Researcher: The target is a LysR substrate-binding domain-containing protein from Streptosporangiaceae, possibly just one domain of it. Our nanobody sits against a helix and neighbouring strands.

The target sequence: MPSFVTALGDRRFDLALAYLPFGDQAAWDVVDARADRVVQVLTSAYAAPDGPRPPLPDRPRLILGWHPTGRWHTPEEVSAAALELAFSGDDAVLGVTRPWGDRPA

The starting binder: QVKLQESGGGLVQPGGSLRLSCASSVPVSILARTGWYRQAPGKQRELVAGINIFGNIDYADSVKGRFTISRDDAKNTVFLQMNSLTTEDTAVYYCNARAASGLRLYDYWGQGTQVTVSS

In silico complex, binder last:
């Protein structure tokens, strides 16, 4: 009976707001397996026409653009935006993703 | 922890206009949603207009085209411009904000401001 290993099993969370800019797919998959709700916080590269696919395609995504004044968003702004999406289930962009230049490299 | 203070209510004739203001004790840029609700005597509180952190706006059908919600981040204030008022708009108007604390969103309410549309 594997009761000891089962007792140490996966922990589950009600909600994860995850920002893993250097994480591989395995890291994202752990988050997805451990939380009932997940909001994936992603860089503006995910808004580009040829950008990467979202690591968790079935979870709400928050894409971080620039604040309209050109500054970085504060942690408070990002967390409020992510929580709004956890409630609504929608995807959204915070700020402006201005065309990244659609010219090929 | 978020304090909201409404102003701009009063008595106005049908067809008139009022501008409601809601001052916030915190930057409006960190509020997940702000908006206006109203409650007439004997009725339930109803949404009038809302604006979320992404800039998406929604209006009750009864006020579309007559009311405009806006935010002024420099003044930490949310406005409701109310035009073409009718007696059906008579109510106490409440400012609402939804703000994060930890991993939860909490609703905060102002004390309300009376709007009375009467001949």
């Amino acid at each position: 009976m594997p009761s000891f290993v089962t007792a140490l099993g996966d922990r589950r969370f009600d909600l994860a707001l995850a920002y893993l800019p250097f994480g591989d797919q395995a890291a994202w998959d752990v988050v997805d397996a451990r939380a009932d709700r997940v909001v994936q916080v992603l860089t503006s590269a995910y808004a580009a026409p040829d950008g990467p696919r979202p690591p968790l395609p079935d979870r709400p995504r928050l894409i971080l653009g620039w604040h309209p004044t050109g500054r970085w968003h504060t942690p408070e702004e990002v967390s409020a935006a992510a929580l709004e999406l956890a409630f609504s289930g929608d995807d959204a962009v915070l700020g402006v993703t201005r065309p990244w230049g659609d010219r090929p490299a | 922890q978020v304090k909201l203070q409404e102003s701009g209510g009063g008595l106005v004739q049908p067809g008139g206009s009022l501008r409601l203001s809601c001052a916030s004790s915190v930057p409006v840029s960190i509020l997940a949603r702000t908006g206006w609700y109203r409650q007439a005597p004997g009725k339930q509180r109803e949404l009038v207009a809302g604006i979320n952190i992404f800039g998406n706006i929604d209006y009750a059908d009864s006020v579309k085209g007559r009311f405009t919600i806006s935010r002024d981040d420099a003044k930490n204030t949310v406005f409701l411009q109310m035009n073409s008022l009718t007696t059906e708009d008579t109510a106490v108007y409440y400012c609402n904000a939804r703000a994060a604390s930890g991993l939860r969103l909490y609703d905060y309410w102002g004390q309300g401001t009376q709007v009375t549309v009467s001949s």

How do they meet?

Modeller: Every structure and binding outcome here is computed, not measured. Numbering sequentially along each chain, the binder's Ser29 hydrogen-bonds to target Glu77, and Ile30 rests on Glu76 and Glu77. In CDR2, Ile53 covers target Ala80 and Ala81, while Phe54 lies among Leu62, Ala81, Glu84, Leu85, Ala92, Val93 and Leu94. In CDR3, Leu103 meets target Leu17 and Leu105 meets Leu83.

Researcher: Call the best binder so far the parent. With asparagine in place of Ser29, leucine of Ala32, valine of Ile53 and leucine of Arg98, does it retain less predicted affinity?

Modeller: Yes, far less. No reliable pose emerges. Disturbing the contacts of Ser29 or Ile53 could be responsible, but these mutations can't be separated.

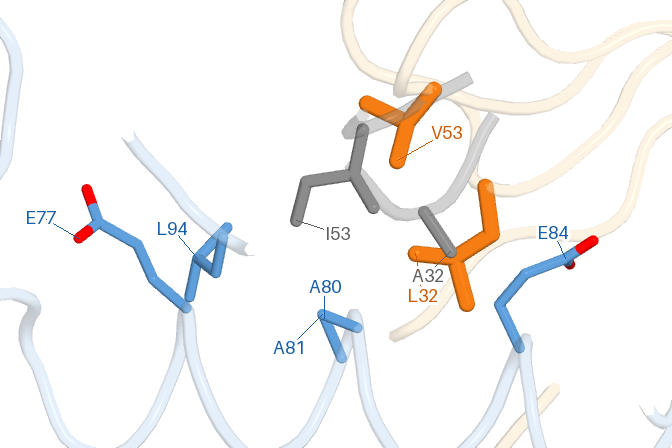
Valine in place of Ile53 and leucine of Ala32 near target Ala80, Ala81 and Glu84, with old side chains gray, new ones orange and target residues blue. The close-ups each come from a single predicted structure, whose polar contacts are dashed; the discussion ignores those that don't recur across predictions.

Researcher: Is the variant with isoleucine in place of Leu105 a stronger or weaker binder?

Modeller: Much weaker, by prediction, with no dependable pose. Leucine packs against target Leu83. Isoleucine is equally hydrophobic but branches nearer the backbone, so shape probably matters.

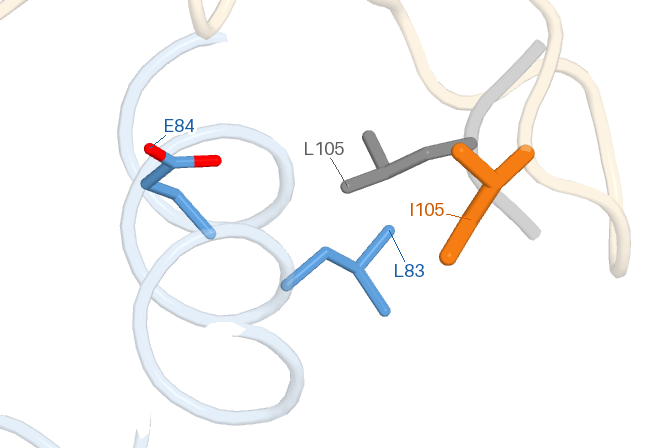
Isoleucine in place of Leu105, overlaid on the parent's pose beside target Leu83 and Glu84.

Researcher: Will isoleucine in place of Ala32, leucine of Gly55, threonine of Ser101 and aspartate of Tyr106 let it engage more strongly?

Modeller: Yes, more strongly in the model, making this the parent. Ile32 packs on target Ala80 and Glu84, which alanine only grazed, and Leu55 brushes Pro68. Positions 101 and 106 still make no steady contact. Framework Asp73 gains a hydrogen bond to target His67, while Phe54 loses Glu84 and Val93, and Leu103 loses Leu17. No single mutation can take the credit.

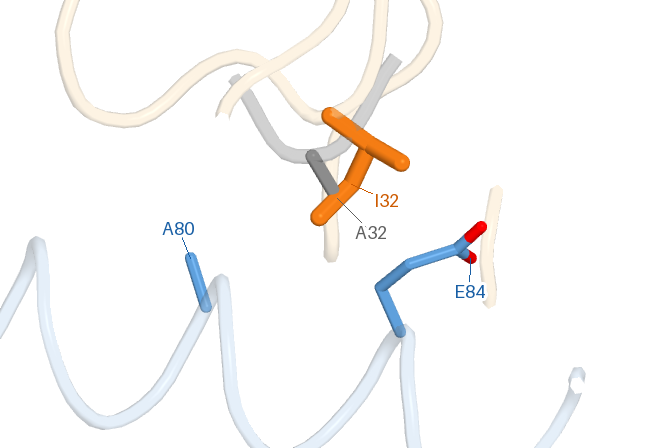
Isoleucine in place of Ala32 beside target Ala80 and Glu84.

Researcher: Would leucine in place of Ile53, tyrosine of Ala100, leucine of Gly102 and arginine of Leu105 bind weaker or stronger?

Modeller: Weaker, the prediction says. Leu53 keeps both target alanines, Tyr100 adds packing and a hydrogen bond to target Glu84, and Leu102 finds no steady partner. Arg105 trades packing on target Leu83 and Phe87 for a Glu84 salt bridge. These contacts don't explain the loss.

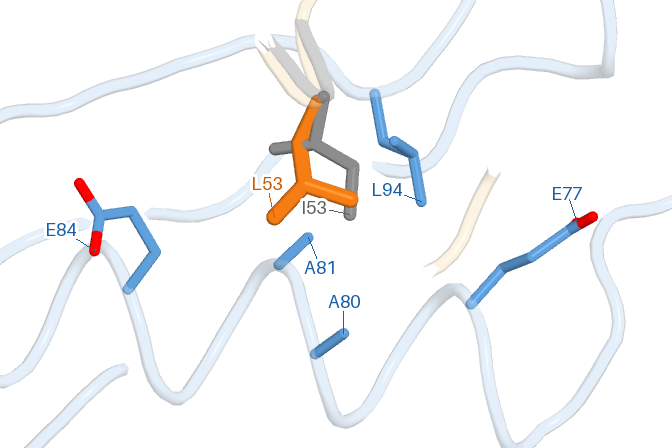
Leucine in place of Ile53 near target Ala80 and Ala81.

Researcher: How would you describe the impact of valine in place of Thr34?

Modeller: Negligible, as modelled, so the parent stays. Neither side chain in this CDR1 position holds a target contact, though binder Leu103 picks up target Leu8.

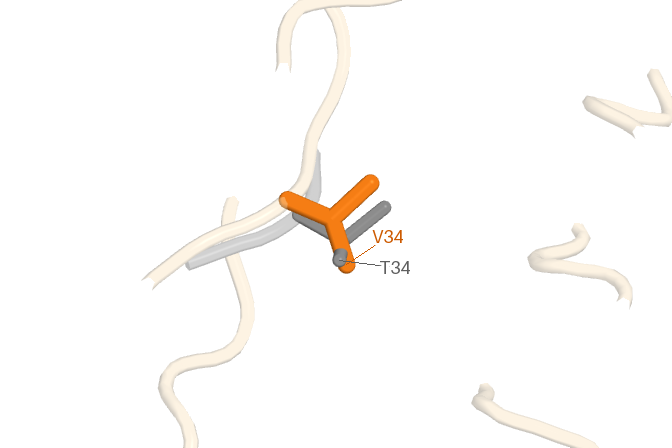
Valine in place of Thr34, with no target residue close enough to draw.

Researcher: Does leucine in place of Phe54, with phenylalanine of Leu105, raise, lower or preserve binding?

Modeller: It lowers predicted binding sharply, leaving the pose uncertain. Leucine may underfill the hydrophobic pocket around Phe54, or a ring at 105 may crowd target Leu83 and Phe87.

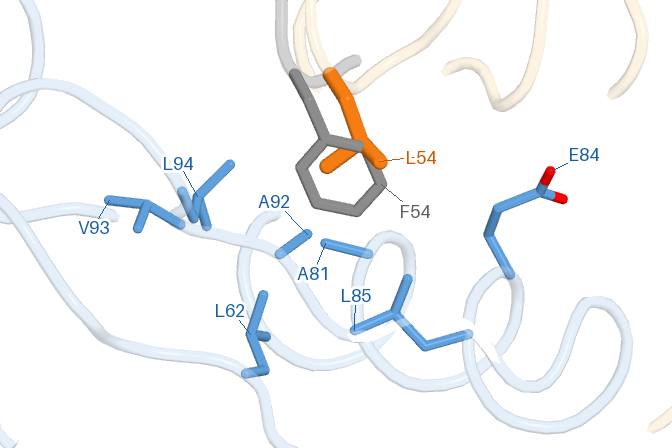
Leucine in place of Phe54 among target Leu62, Leu85, Ala92 and Leu94.

Researcher: Does the variant with glycine in place of Ile32 retain less affinity?

Modeller: No, it's predicted to retain about the same, and the parent keeps isoleucine. Packing on target Ala80 and Glu84 shrinks to a graze of Glu84. Binder Ile53 reaches Glu84, and Ala100 takes over target Leu83 from Leu105. Bulk at 32 seems dispensable.

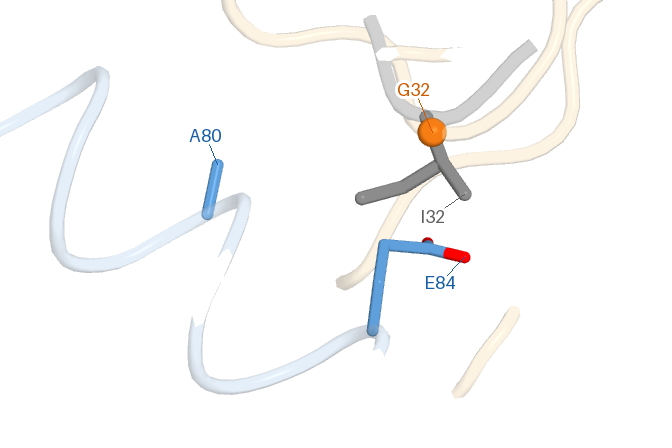
Glycine in place of Ile32 beside target Ala80 and Glu84.

Researcher: With leucine in place of Ile30, tryptophan of Phe54, glycine of Ala100 and lysine of Leu103, is it stronger or weaker?

Modeller: Far weaker in the prediction, without a settled pose. Tryptophan may overfill the pocket, but Ile30's packing on target Glu76 and Glu77 is also at stake, as are light CDR3 contacts.

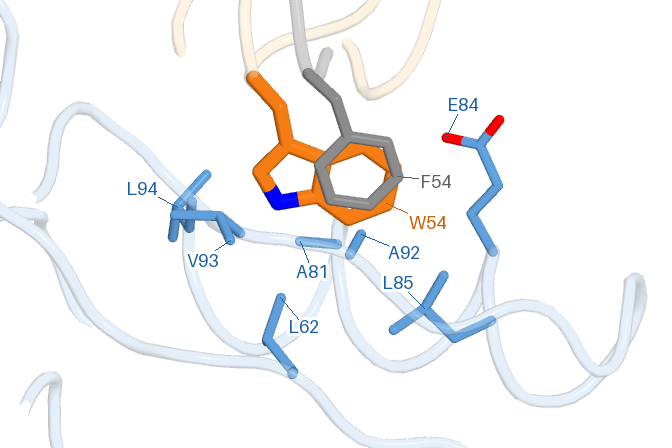
Tryptophan in place of Phe54 among target Leu62, Leu85, Ala92 and Leu94.

Researcher: Will glutamate in place of Ile53 let it engage more strongly?

Modeller: No, much less strongly, as computed, and no convincing pose forms. Isoleucine covers target Ala80 and Ala81. A carboxylate there would probably shed water without finding a partner, close to acidic Glu77 and Glu84.

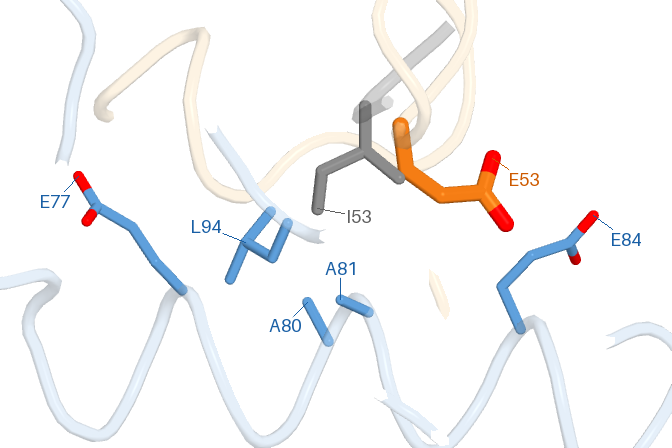
Glutamate in place of Ile53, overlaid on the parent's pose near target Glu77, Ala80, Ala81 and Glu84.

Researcher: Would threonine in place of Gly102 and arginine of Leu105 bind weaker or stronger?

Modeller: Stronger, by prediction, and this becomes the parent. Gly102 only skimmed target Leu83, whereas Thr102 packs on Leu15 and makes a backbone hydrogen bond to Arg37. Arg105 gives up target Leu83 but keeps Phe87 and forms a salt bridge with Glu84, plausibly suiting both with its long stem and charged tip. Binder Ala100 also gains Phe87. Arginine appeared in a weaker variant earlier, so its companions seem to matter.

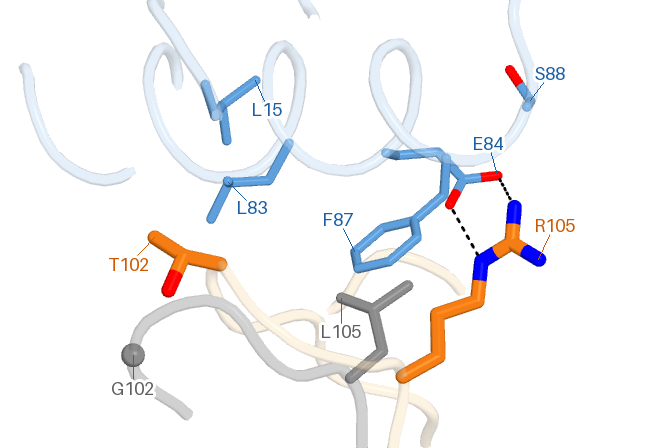
Arginine in place of Leu105 and threonine of Gly102 near target Leu15, Glu84 and Phe87.

Researcher: What is the impact of aspartate in place of Leu55 and proline of Arg105?

Modeller: Strongly negative in the model, with no trustworthy pose. Proline can't form the salt bridge and constrains the backbone, while aspartate puts charge where leucine brushed target Pro68. Either could hurt.

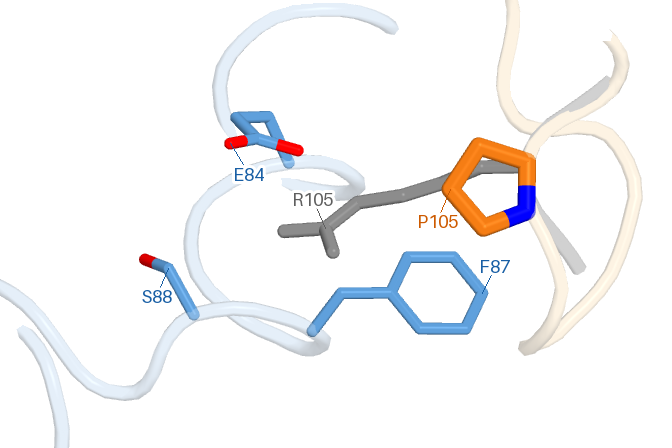
Proline in place of Arg105, overlaid on the parent's pose near target Glu84 and Phe87.

Researcher: Does leucine in place of Ile53, alone, raise, lower or preserve binding?

Modeller: It lowers predicted binding. Both residues pack on target Ala80 and Ala81, so I can only infer that isoleucine's shape fits better. That may account for some of the earlier loss with Leu53.

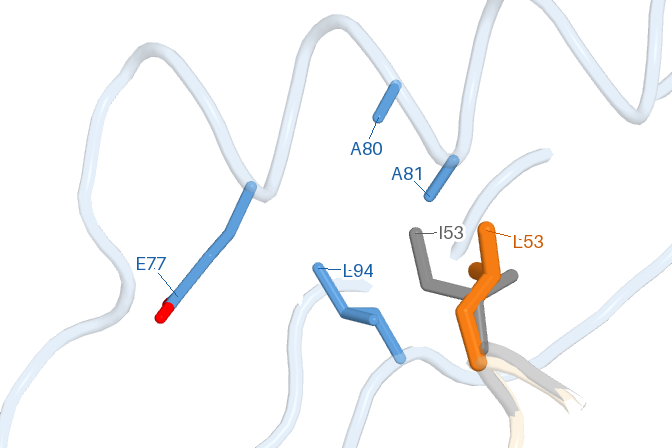
Leucine in place of Ile53 near target Ala80, Ala81 and Leu94.

Researcher: With valine in place of Ile53, tyrosine of Phe54, glycine of Thr102 and methionine of Arg105, does it retain less affinity?

Modeller: Yes, far less is predicted, and the binder can't be placed reliably. Tyrosine brings a hydroxyl to a hydrophobic pocket, valine offers less surface, and the side chains meeting target Leu15 and Glu84 are gone. The blame can't be divided.

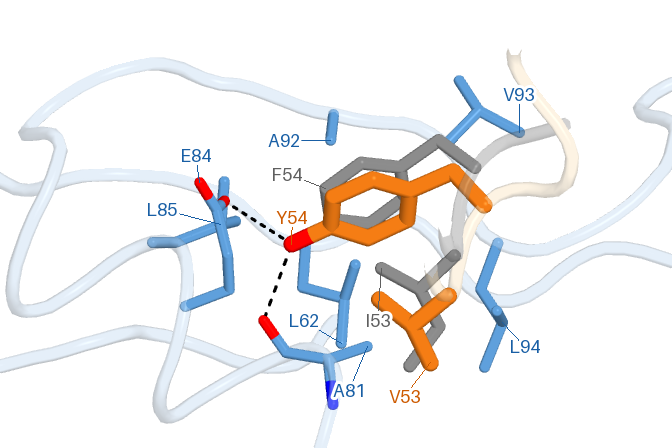
Tyrosine in place of Phe54 and valine of Ile53 near target Ala80, Ala81, Leu85 and Leu94.

Researcher: With glycine in place of Leu55, aspartate of both Thr101 and Thr102, and leucine of Arg105, is it stronger or weaker?

Modeller: Much weaker, as modelled. Positions 55, 101 and 102 lose their hold, including on target Leu15 and Arg37. Leu105 packs on target Leu83 and Phe87 without the salt bridge. Binder Ala100 loses Phe87, though Ile32 gains target Ala80. The added negative charge may also be unwelcome near Glu84.

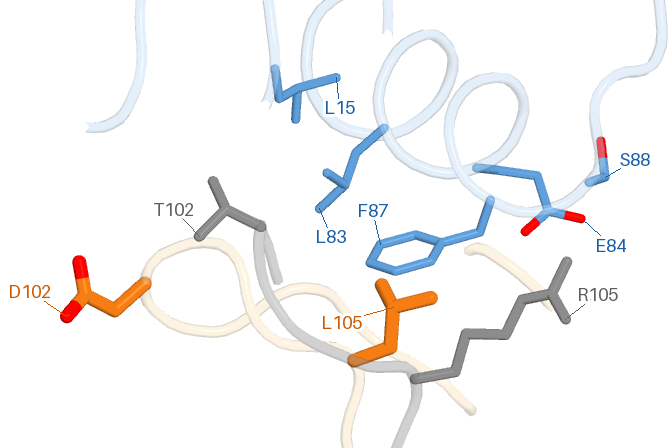
Leucine in place of Arg105 and aspartate of Thr102 near target Leu15, Leu83, Glu84 and Phe87.

Researcher: Will asparagine in place of Arg104 let it engage more strongly?

Modeller: No, less strongly, by prediction. Arginine's light touch on target Phe87 disappears, and so does the packing of Ala100 on Phe87 and Thr102 on Leu15. Arg104 may help position CDR3.

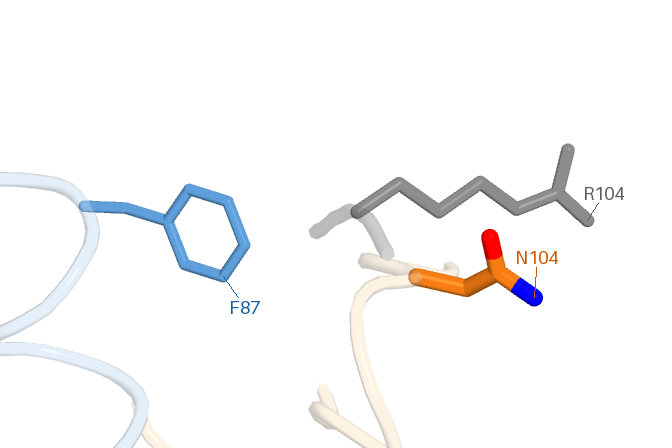
Asparagine in place of Arg104 near target Phe87.

Researcher: Would glutamine in place of Arg105 bind weaker or stronger?

Modeller: Far weaker, the model suggests, with no firm pose. Shorter and neutral, glutamine can't make the salt bridge to target Glu84, and probably packs on Phe87 less well than arginine or leucine.

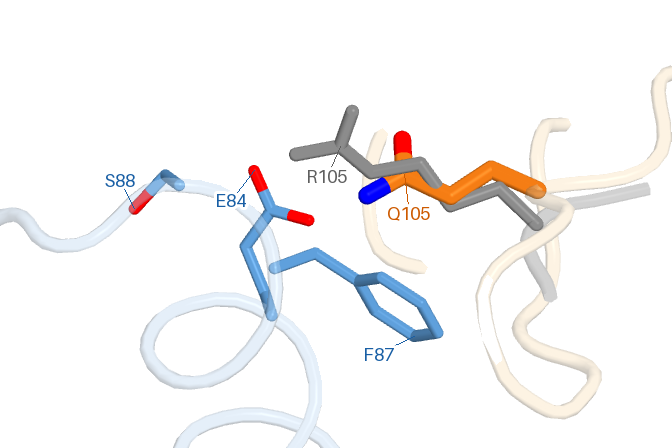
Glutamine in place of Arg105, overlaid on the parent's pose near target Glu84 and Phe87.

Researcher: How would you describe the impact of lysine in place of Ala99?

Modeller: Positive, as predicted, so it's carried forward. Neither residue makes steady target contact, leaving the gain unexplained. Extra positive charge facing an acidic helix is one possibility.

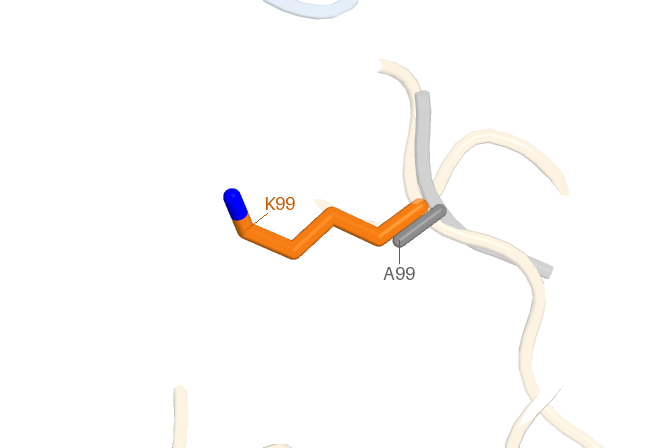
Lysine in place of Ala99, with no target residue close enough to draw.

Researcher: Which design is best overall?

Modeller: That one, with a confidently modelled interface and far better predicted binding than the start.

Its sequence: QVKLQESGGGLVQPGGSLRLSCASSVPVSILIRTGWYRQAPGKQRELVAGINIFLNIDYADSVKGRFTISRDDAKNTVFLQMNSLTTEDTAVYYCNARKATTLRRDDYWGQGTQVTVSS

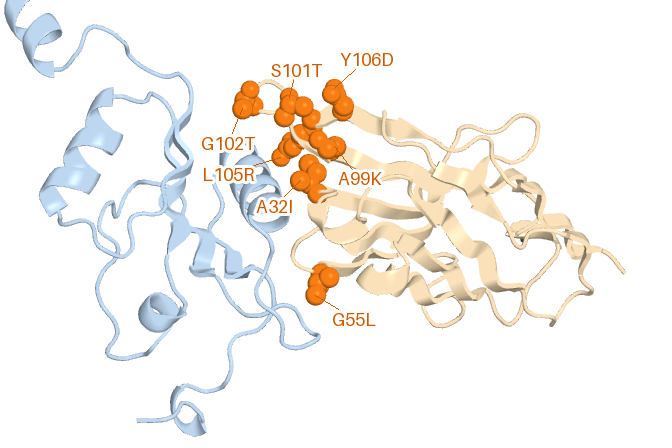
The final complex, target pale blue and binder pale orange, with side chains that differ from the start as orange spheres.

Researcher: So what does this target want?

Modeller: The predictions favor isoleucine at binder position 53, over the helix's alanines, and phenylalanine at 54, in the hydrophobic pocket, although 54 is never changed alone. In CDR3 they favor Arg105 against target Glu84 and Phe87, paired with Thr102 reaching Leu15 and Arg37, and supported by Arg104 and Lys99. Binder Ser29, Ile30, Leu55, Asp73 and Ala100 supply surrounding contacts, while 32 and 34 tolerate the parent's residue becoming glycine and valine, respectively. They argue against glutamate or leucine at 53, isoleucine or glutamine at 105, and asparagine at 104. Even mutations that look conservative can be costly here.